# Reading the interface between a minibinder and a PemK-like protein

The target is a bacterial PemK-like protein, a relative of the toxins of toxin–antitoxin systems.

Target sequence: MSAHEQAPPPKVAPRLVGAPKIRQLLWCDFPQDAQLPEFWKRRPVIILSYRNTLHGAVTAVPCSTQAQPGNNWAFPLQTTIDGRAAWAICDKITSVAVSRLLPDKGGIVRMPQVEFDDMMRLVLAWLPVPAAPPAP

The binding site spans a helix, neighbouring strands and several loops, and it faces a helical minibinder of 75 residues.

Starting binder sequence: SEIERIAEEIARELLDNNDNVRRLYEYPGLSAVQEEGLRVLENALIRNRLRQHGVEPTPEIVEAVKRAIRRLARQ

A model of the two together, with the target as the first chain:
């Protein structure tokens, strides 16, 4: 009887020293209890949200350095990850706690604005388009 | 004409293996947002494949790939 309530998962302290920034490329520890086709393992992500906070969550796009055959929503990046070609998996945008993010080893790596805007155009093509508001 | 051969090889691969590239050329129901997103995907894929072949992606060569895609999509 007394053991029926679930305890909340732990709050984990952030490993970053400041809030993550939009367009930043960071390694992320995805949950060990993920279910396919959710992302799992430690993988790079690109931060999509702005006005982030150190103790909050962010919206991100996961990346892979492995070839993406048949993945229609994989966007090939000009930005490399550890010197390797990479793909942003644009149909798998997700929310992750900032505590899942690892600090940059050699300083902040940010995707250039032009490339980020192009990647975001593909992300937006995944989502439904609302009706245009009436003209003024 | 090695560029033309590479352009046709890339065009065939993209149409065979990427439903979003096919949608750009075969699907009339795309919204403006969808068309824009899929066009930037197409451009990024073409540049990526050209570099894999050791070809610097100039606008002329990118357009040559797009011409090959249009031609093959009409078949």
């Amino acid at each position: 009887m007394s053991a029926h309530e679930q305890a909340p998962p732990p709050k984990v302290a952030p490993r970053l020293v400041g809030a993550p920034k939009i367009r930043q490329l960071l390694w992320c520890d995805f949950p060990q209890d993920a279910q396919l086709p959710e992302f799992w393992k430690r993988r790079p992500v690109i931060i999509l949200s702005y006005r982030n906070t150190l103790h909050g969550a962010v919206t991100a796009v996961p990346c892979s350095t492995q070839a993406q055959p048949g993945n229609n929503w994989a966007f090939p990046l000009q930005t490399t990850i550890d010197g390797r070609a990479a793909w942003a998996i644009c149909d798998k945008i997700t929310s992750v706690a900032v505590s899942r993010l690892l600090p940059d080893k050699g300083g902040i790596v940010r995707m250039p604005q032009v490339e980020f805007d192009d990647m975001m155009r593909l992300v937006l093509a995944w989502l439904p388009v609302p009706a245009a508001p009436p003209a003024p | 004409s090695e560029i033309e051969r590479i352009a046709e090889e890339i065009a065939r691969e993209l149409l065979d293996n990427n439903d979003n590239v096919r949608r750009l050329y075969e699907y009339p129901g795309l919204s403006a947002v969808q068309e824009e997103g899929l066009r930037v995907l197409e451009n990024a894929l073409i540049r990526n494949r050209l570099r894999q072949h050791g070809v610097e992606p100039t606008p002329e060569i990118v357009e040559a790939v797009k011409r090959a895609i249009r031609r093959l999509a009409r078949q």

On the target, the helix supplies Asp118, Arg121, Leu122, Leu124 and Ala125, and the strands supply Ala74, Phe75, Pro76 and Trp87. Loops add the stretch from Gly70 to Trp73, along with Gln78 and Val129.

Each variant is compared with the parent sequence, meaning the best design so far. All structures and outcomes here are computed predictions, and none has been tested experimentally.

## The binder's third helix

The first change is E36Y. Binder Glu36 lies against target Arg121 and forms a salt bridge with it. With E36Y in place, predicted binding is far weaker than for the parent sequence, and no reliable bound arrangement emerges. Tyrosine carries no negative charge, so the lost pairing with arginine is the likely cause.

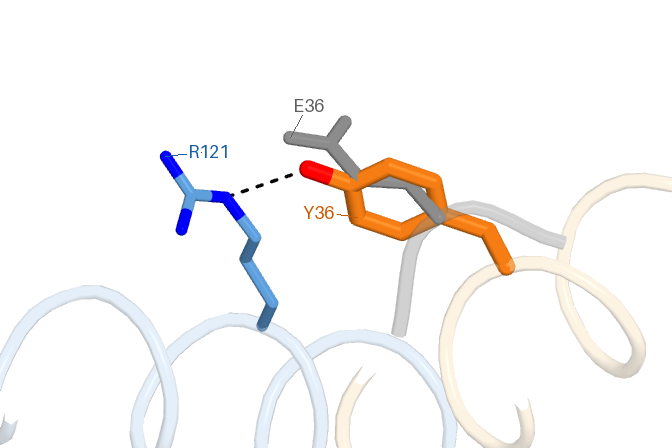
E36Y beside target Arg121, with the old side chain in gray, the new one in orange and the target in blue. These views use one predicted model apiece and draw its polar contacts as dashes; a bond that most other predictions lack is treated as absent in the text.

Q34Y replaces binder Gln34, which only grazes target Ala125. Once this change is made, the modelled interaction is severely undermined. The binder cannot be placed with confidence, perhaps because a large, rigid ring does not fit beside the target helix.

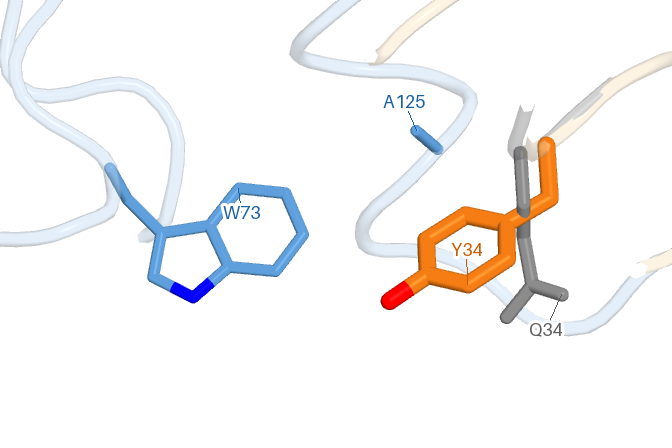
Q34Y overlaid on the parent pose, with target Trp73 and Ala125.

R49S shortens binder Arg49, which has only slight contact with target Trp87. Where this change is made, predicted affinity drops sharply, and the binding mode becomes uncertain. So slight a contact does not explain so large a loss.

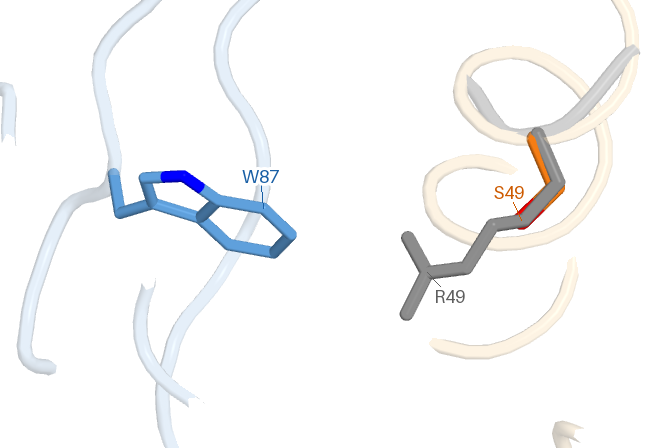
R49S overlaid on the parent pose, with target Trp87.

L41Q puts a polar amide in place of binder Leu41, which rests against target Phe75 and Leu122. This variant is predicted to bind far more strongly than the parent sequence, and L41Q is carried forward. Gln41 keeps the contact with Leu122 and hydrogen-bonds to the target backbone at Asn72 and Ala74. The amide probably satisfies backbone groups that leucine cannot. A patch lined with hydrophobic side chains can still offer polar partners through its main chain.

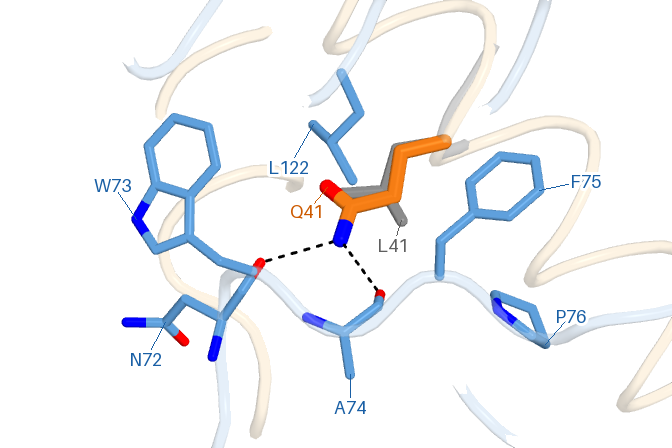
L41Q with target Asn72, Trp73, Ala74, Phe75, Pro76 and Leu122.

## Small side chains on nonpolar surfaces

V33I adds one carbon to binder Val33, which nestles against target Leu124 and Val129. The result is a large regression in predicted binding, with no dependable placement of the binder. The fit around valine may be too close to admit even this conservative change.

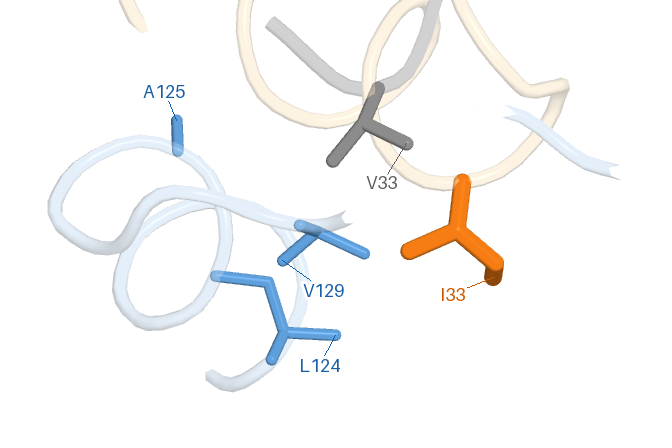
V33I with target Leu124, Ala125 and Val129.

A44L enlarges binder Ala44, whose methyl group meets target Phe75 and Pro76. With A44L in place, computed binding is much weaker than for the parent sequence, and no convincing complex forms. Alanine probably lets the helix lie close to the target strand, whereas leucine would push the two apart.

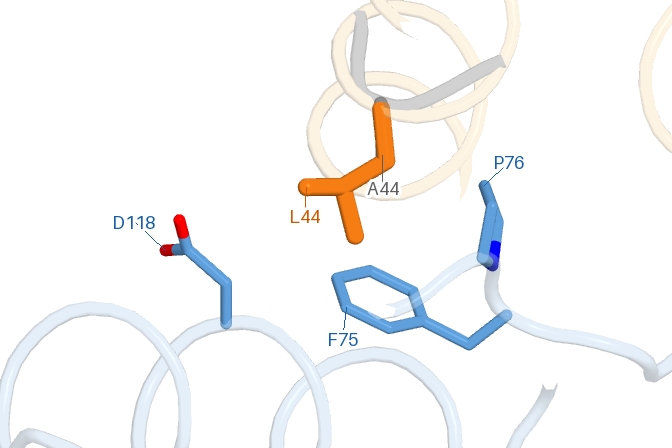
A44L overlaid on the parent pose, with target Phe75, Pro76 and Asp118.

## Around target Asn72 and Trp73

N20Y alters the binder's second helix, where Asn20 hydrogen-bonds to the backbone of target Asn72 and leans on Trp73. Once N20Y is made, the predicted interaction is badly weakened, leaving the binder without a well-defined position. Tyrosine presumably cannot reproduce the hydrogen bond of the short amide.

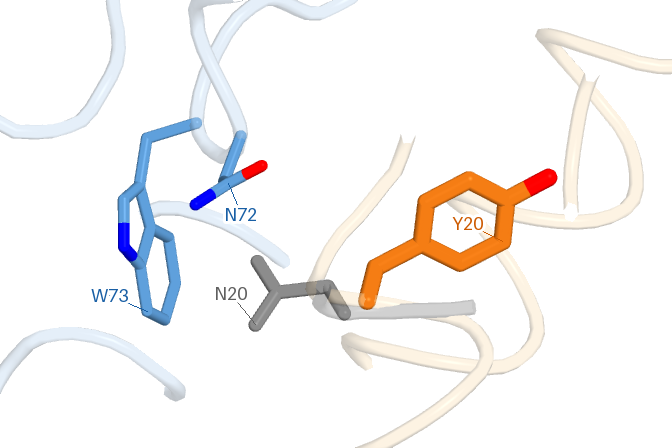
N20Y overlaid on the parent pose, with target Asn72 and Trp73.

L38V trims binder Leu38, a third-helix residue that brushes target Trp73, Leu122 and Ala125. Where this change is made, expected affinity slips. Val38 keeps only a light contact with Leu122, although binder Gln34 now settles against Ala125. The shorter side chain seems to cover less of this nonpolar surface, and valine also suits a helix less well than leucine.

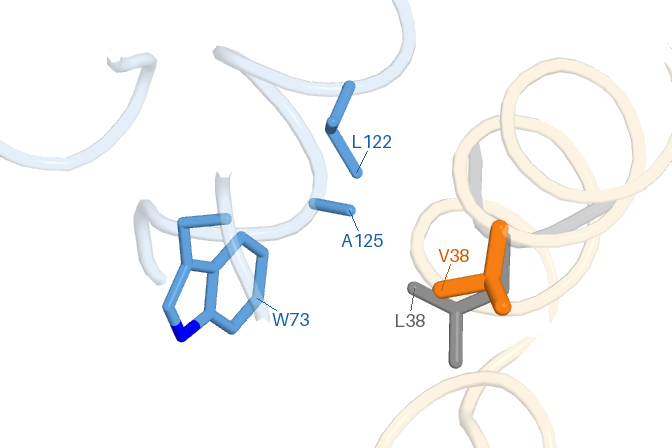
L38V with target Trp73, Leu122 and Ala125.

N20A removes the amide through which binder Asn20 reaches the backbone of target Asn72, leaving a methyl group. This variant is predicted to bind far less strongly than the parent sequence, and it yields no trustworthy complex. Since a small replacement fails as a large one does, the missing hydrogen bond is a better explanation than crowding alone.

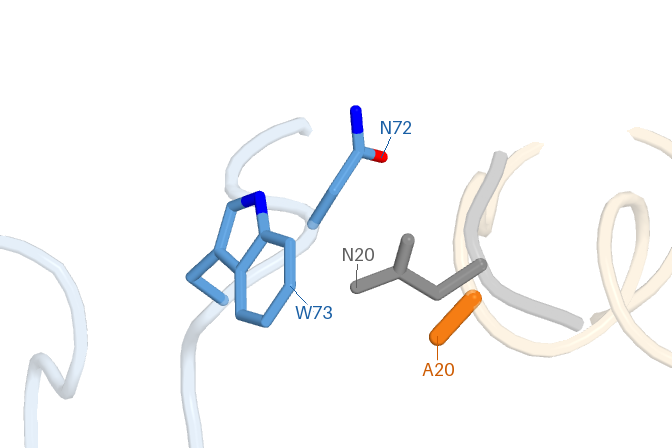
N20A overlaid on the parent pose, with target Asn72 and Trp73.

N20F exchanges the same asparagine, next to target Asn72 and Trp73, for a nonpolar ring. The computed outcome is a steep step back from the parent sequence, again without a settled binding mode. Aromatic rings can pair well with tryptophan, but that possibility apparently does not make up for the amide.

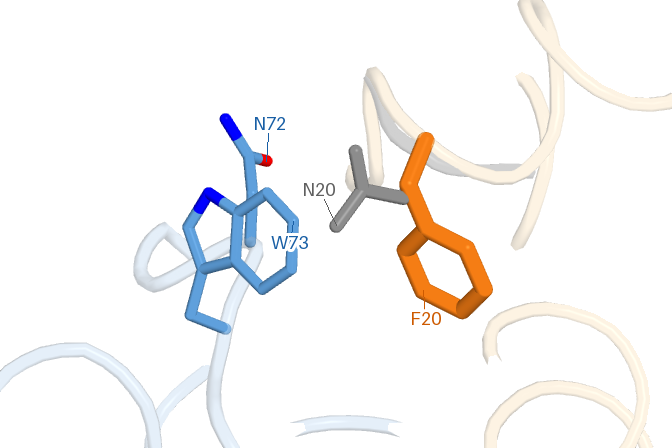
N20F overlaid on the parent pose, with target Asn72 and Trp73.

## The edges of the site

N48H changes binder Asn48, which lies toward the far end of the third helix and contacts target Pro76. With N48H in place, predicted binding is stronger, and the change joins L41Q in the parent sequence. His48 retains Pro76 and also reaches target Trp87. Its flat imidazole ring probably offers a broader surface to these two cyclic side chains.

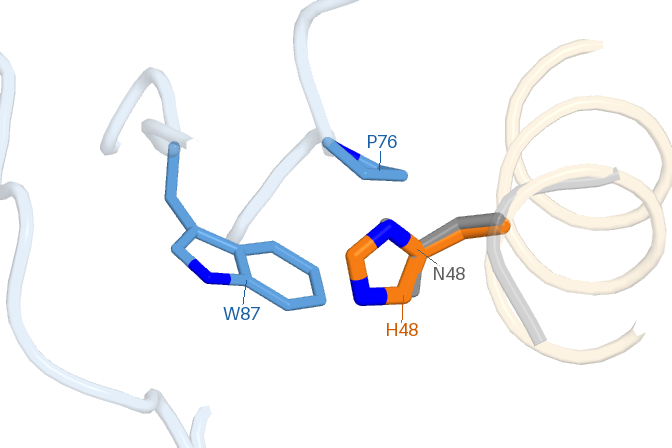
N48H with target Pro76 and Trp87.

N18A affects a binder loop, where Asn18 skims target Asn71 and Asn72. Once N18A is made, the modelled interaction is greatly undermined, and the binder's placement is unreliable. The faint contacts do not account for this. One possibility is that asparagine shapes the loop leading into binder Asp19 and Asn20, both of which engage target Asn72.

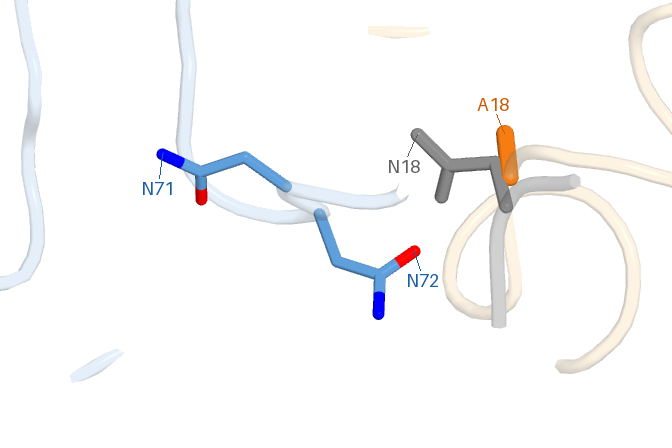
N18A with target Asn71 and Asn72.

V33F introduces an aromatic ring where binder Val33 meets target Leu124 and Val129. Where this change is made, predicted affinity falls steeply. Phe33 still contacts both residues, so the contacts alone do not explain the loss. Together with V33I, the result suggests that this position has little tolerance for anything larger than valine.

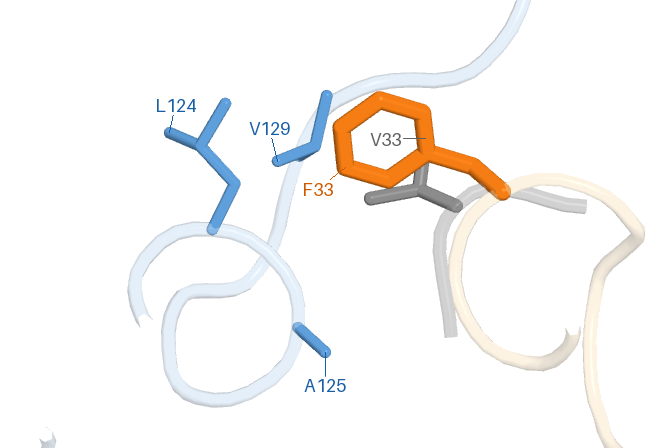
V33F with target Leu124, Ala125 and Val129.

R51P replaces binder Arg51, late in the third helix and in marginal contact with target Gln78. This variant is predicted to bind about as strongly as the parent sequence and is not retained. Pro51 makes no consistent target contact, while binder Asn18 comes to rest against target Asn72. Proline usually disrupts helices, but this position may be peripheral enough to spare the interface.

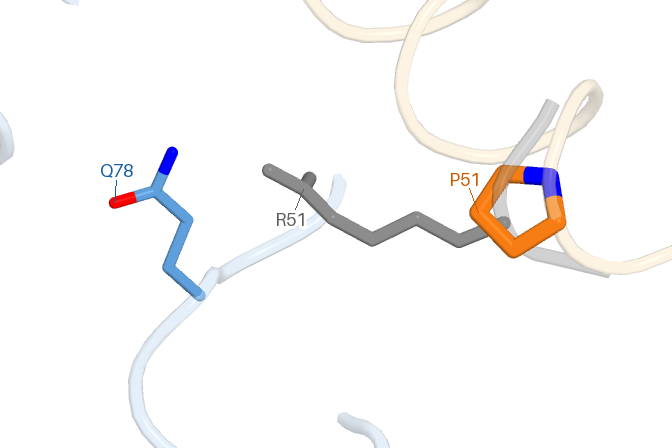
R51P with target Gln78.

## Along the target helix

Q34V puts a small branched side chain at binder Gln34, which lightly touches target Ala125. Predicted binding shows essentially no change, so the parent sequence stays. Val34 touches Ala125 just as lightly, and binder Leu38 loses the packing against target Trp73 that it has in the current parent. The glutamine amide appears dispensable here.

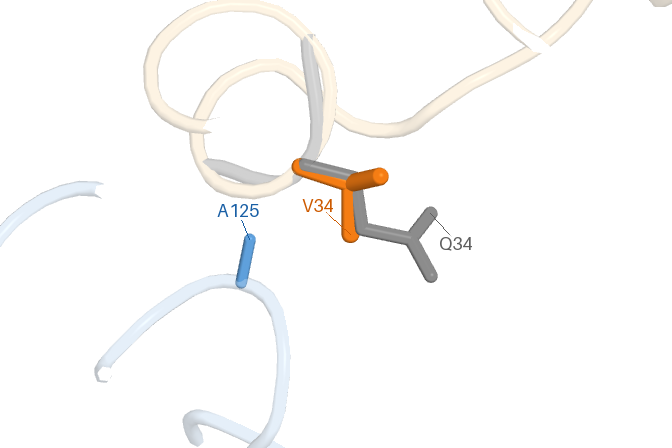
Q34V with target Ala125.

Q34M swaps that same glutamine near target Ala125 for a nonpolar chain of similar length. With Q34M in place, computed binding is about the same as for the parent sequence, which keeps Gln34. Met34 sits more fully against Ala125, but binder Leu38 again loses its packing with target Trp73, and the two effects may cancel. Position 34 seems to accept moderate side chains more readily than a bulky ring, although tyrosine was tried in an earlier parent.

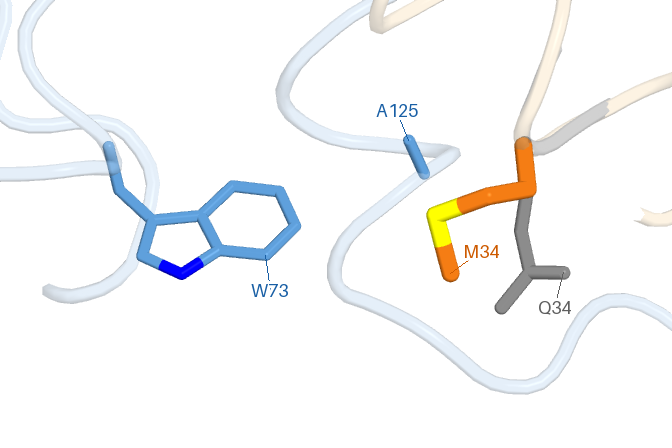
Q34M with target Trp73 and Ala125.

V40H changes binder Val40, which in the current parent lies against target Phe75 and Asp118. Once V40H is made, the predicted interaction is severely weakened, and no credible bound arrangement remains. Histidine could in principle pair with aspartate, but it is probably too large or too polar for the space beside Phe75.

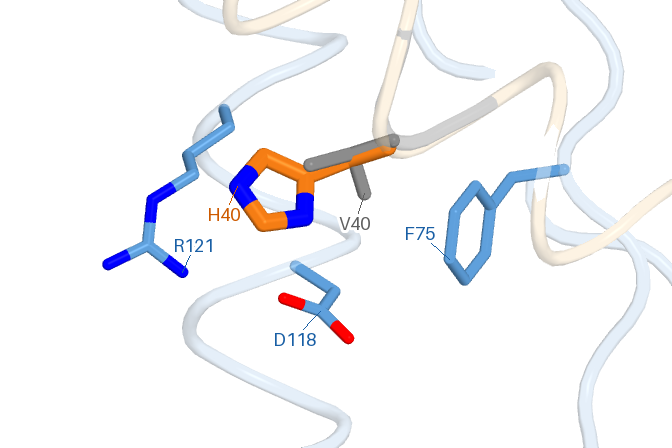
V40H overlaid on the parent pose, with target Phe75, Asp118 and Arg121.

## The interface as a whole

The best design is L41Q+N48H. It is predicted to bind far better than the starting binder, and its interface is modelled with confidence.

Final binder sequence: SEIERIAEEIARELLDNNDNVRRLYEYPGLSAVQEEGLRVQENALIRHRLRQHGVEPTPEIVEAVKRAIRRLARQ

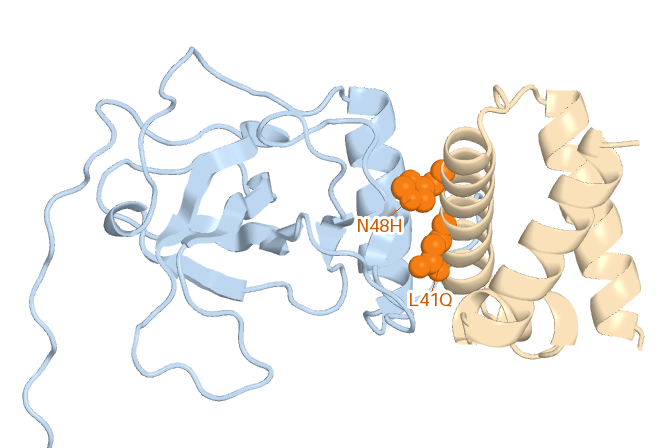
The whole final complex, with the target in pale blue, the binder in pale orange and the L41Q+N48H side chains as orange spheres.

The predictions favor a binder that offers amides to the target's backbone: Asn20 for target Asn72, and Gln41 for Asn72 and Ala74. They also favor the acidic Glu36 opposite target Arg121, and the ring of His48 against target Pro76 and Trp87, a surface that binder Leu45 shares.

The nonpolar positions appear to need closely matched sizes. On the binder, Val33 suits target Leu124 and Val129, Val40 and Ala44 suit the surface around target Phe75, and Leu38 is preferred to the shorter valine near target Trp73.

The changes to avoid, by these predictions, are added bulk at binder positions 33, 40 and 44, tyrosine at 34 or 36, and loss of the amide at 20. Binder Asn18 and Arg49 are also best kept, even though they make little direct contact with the target.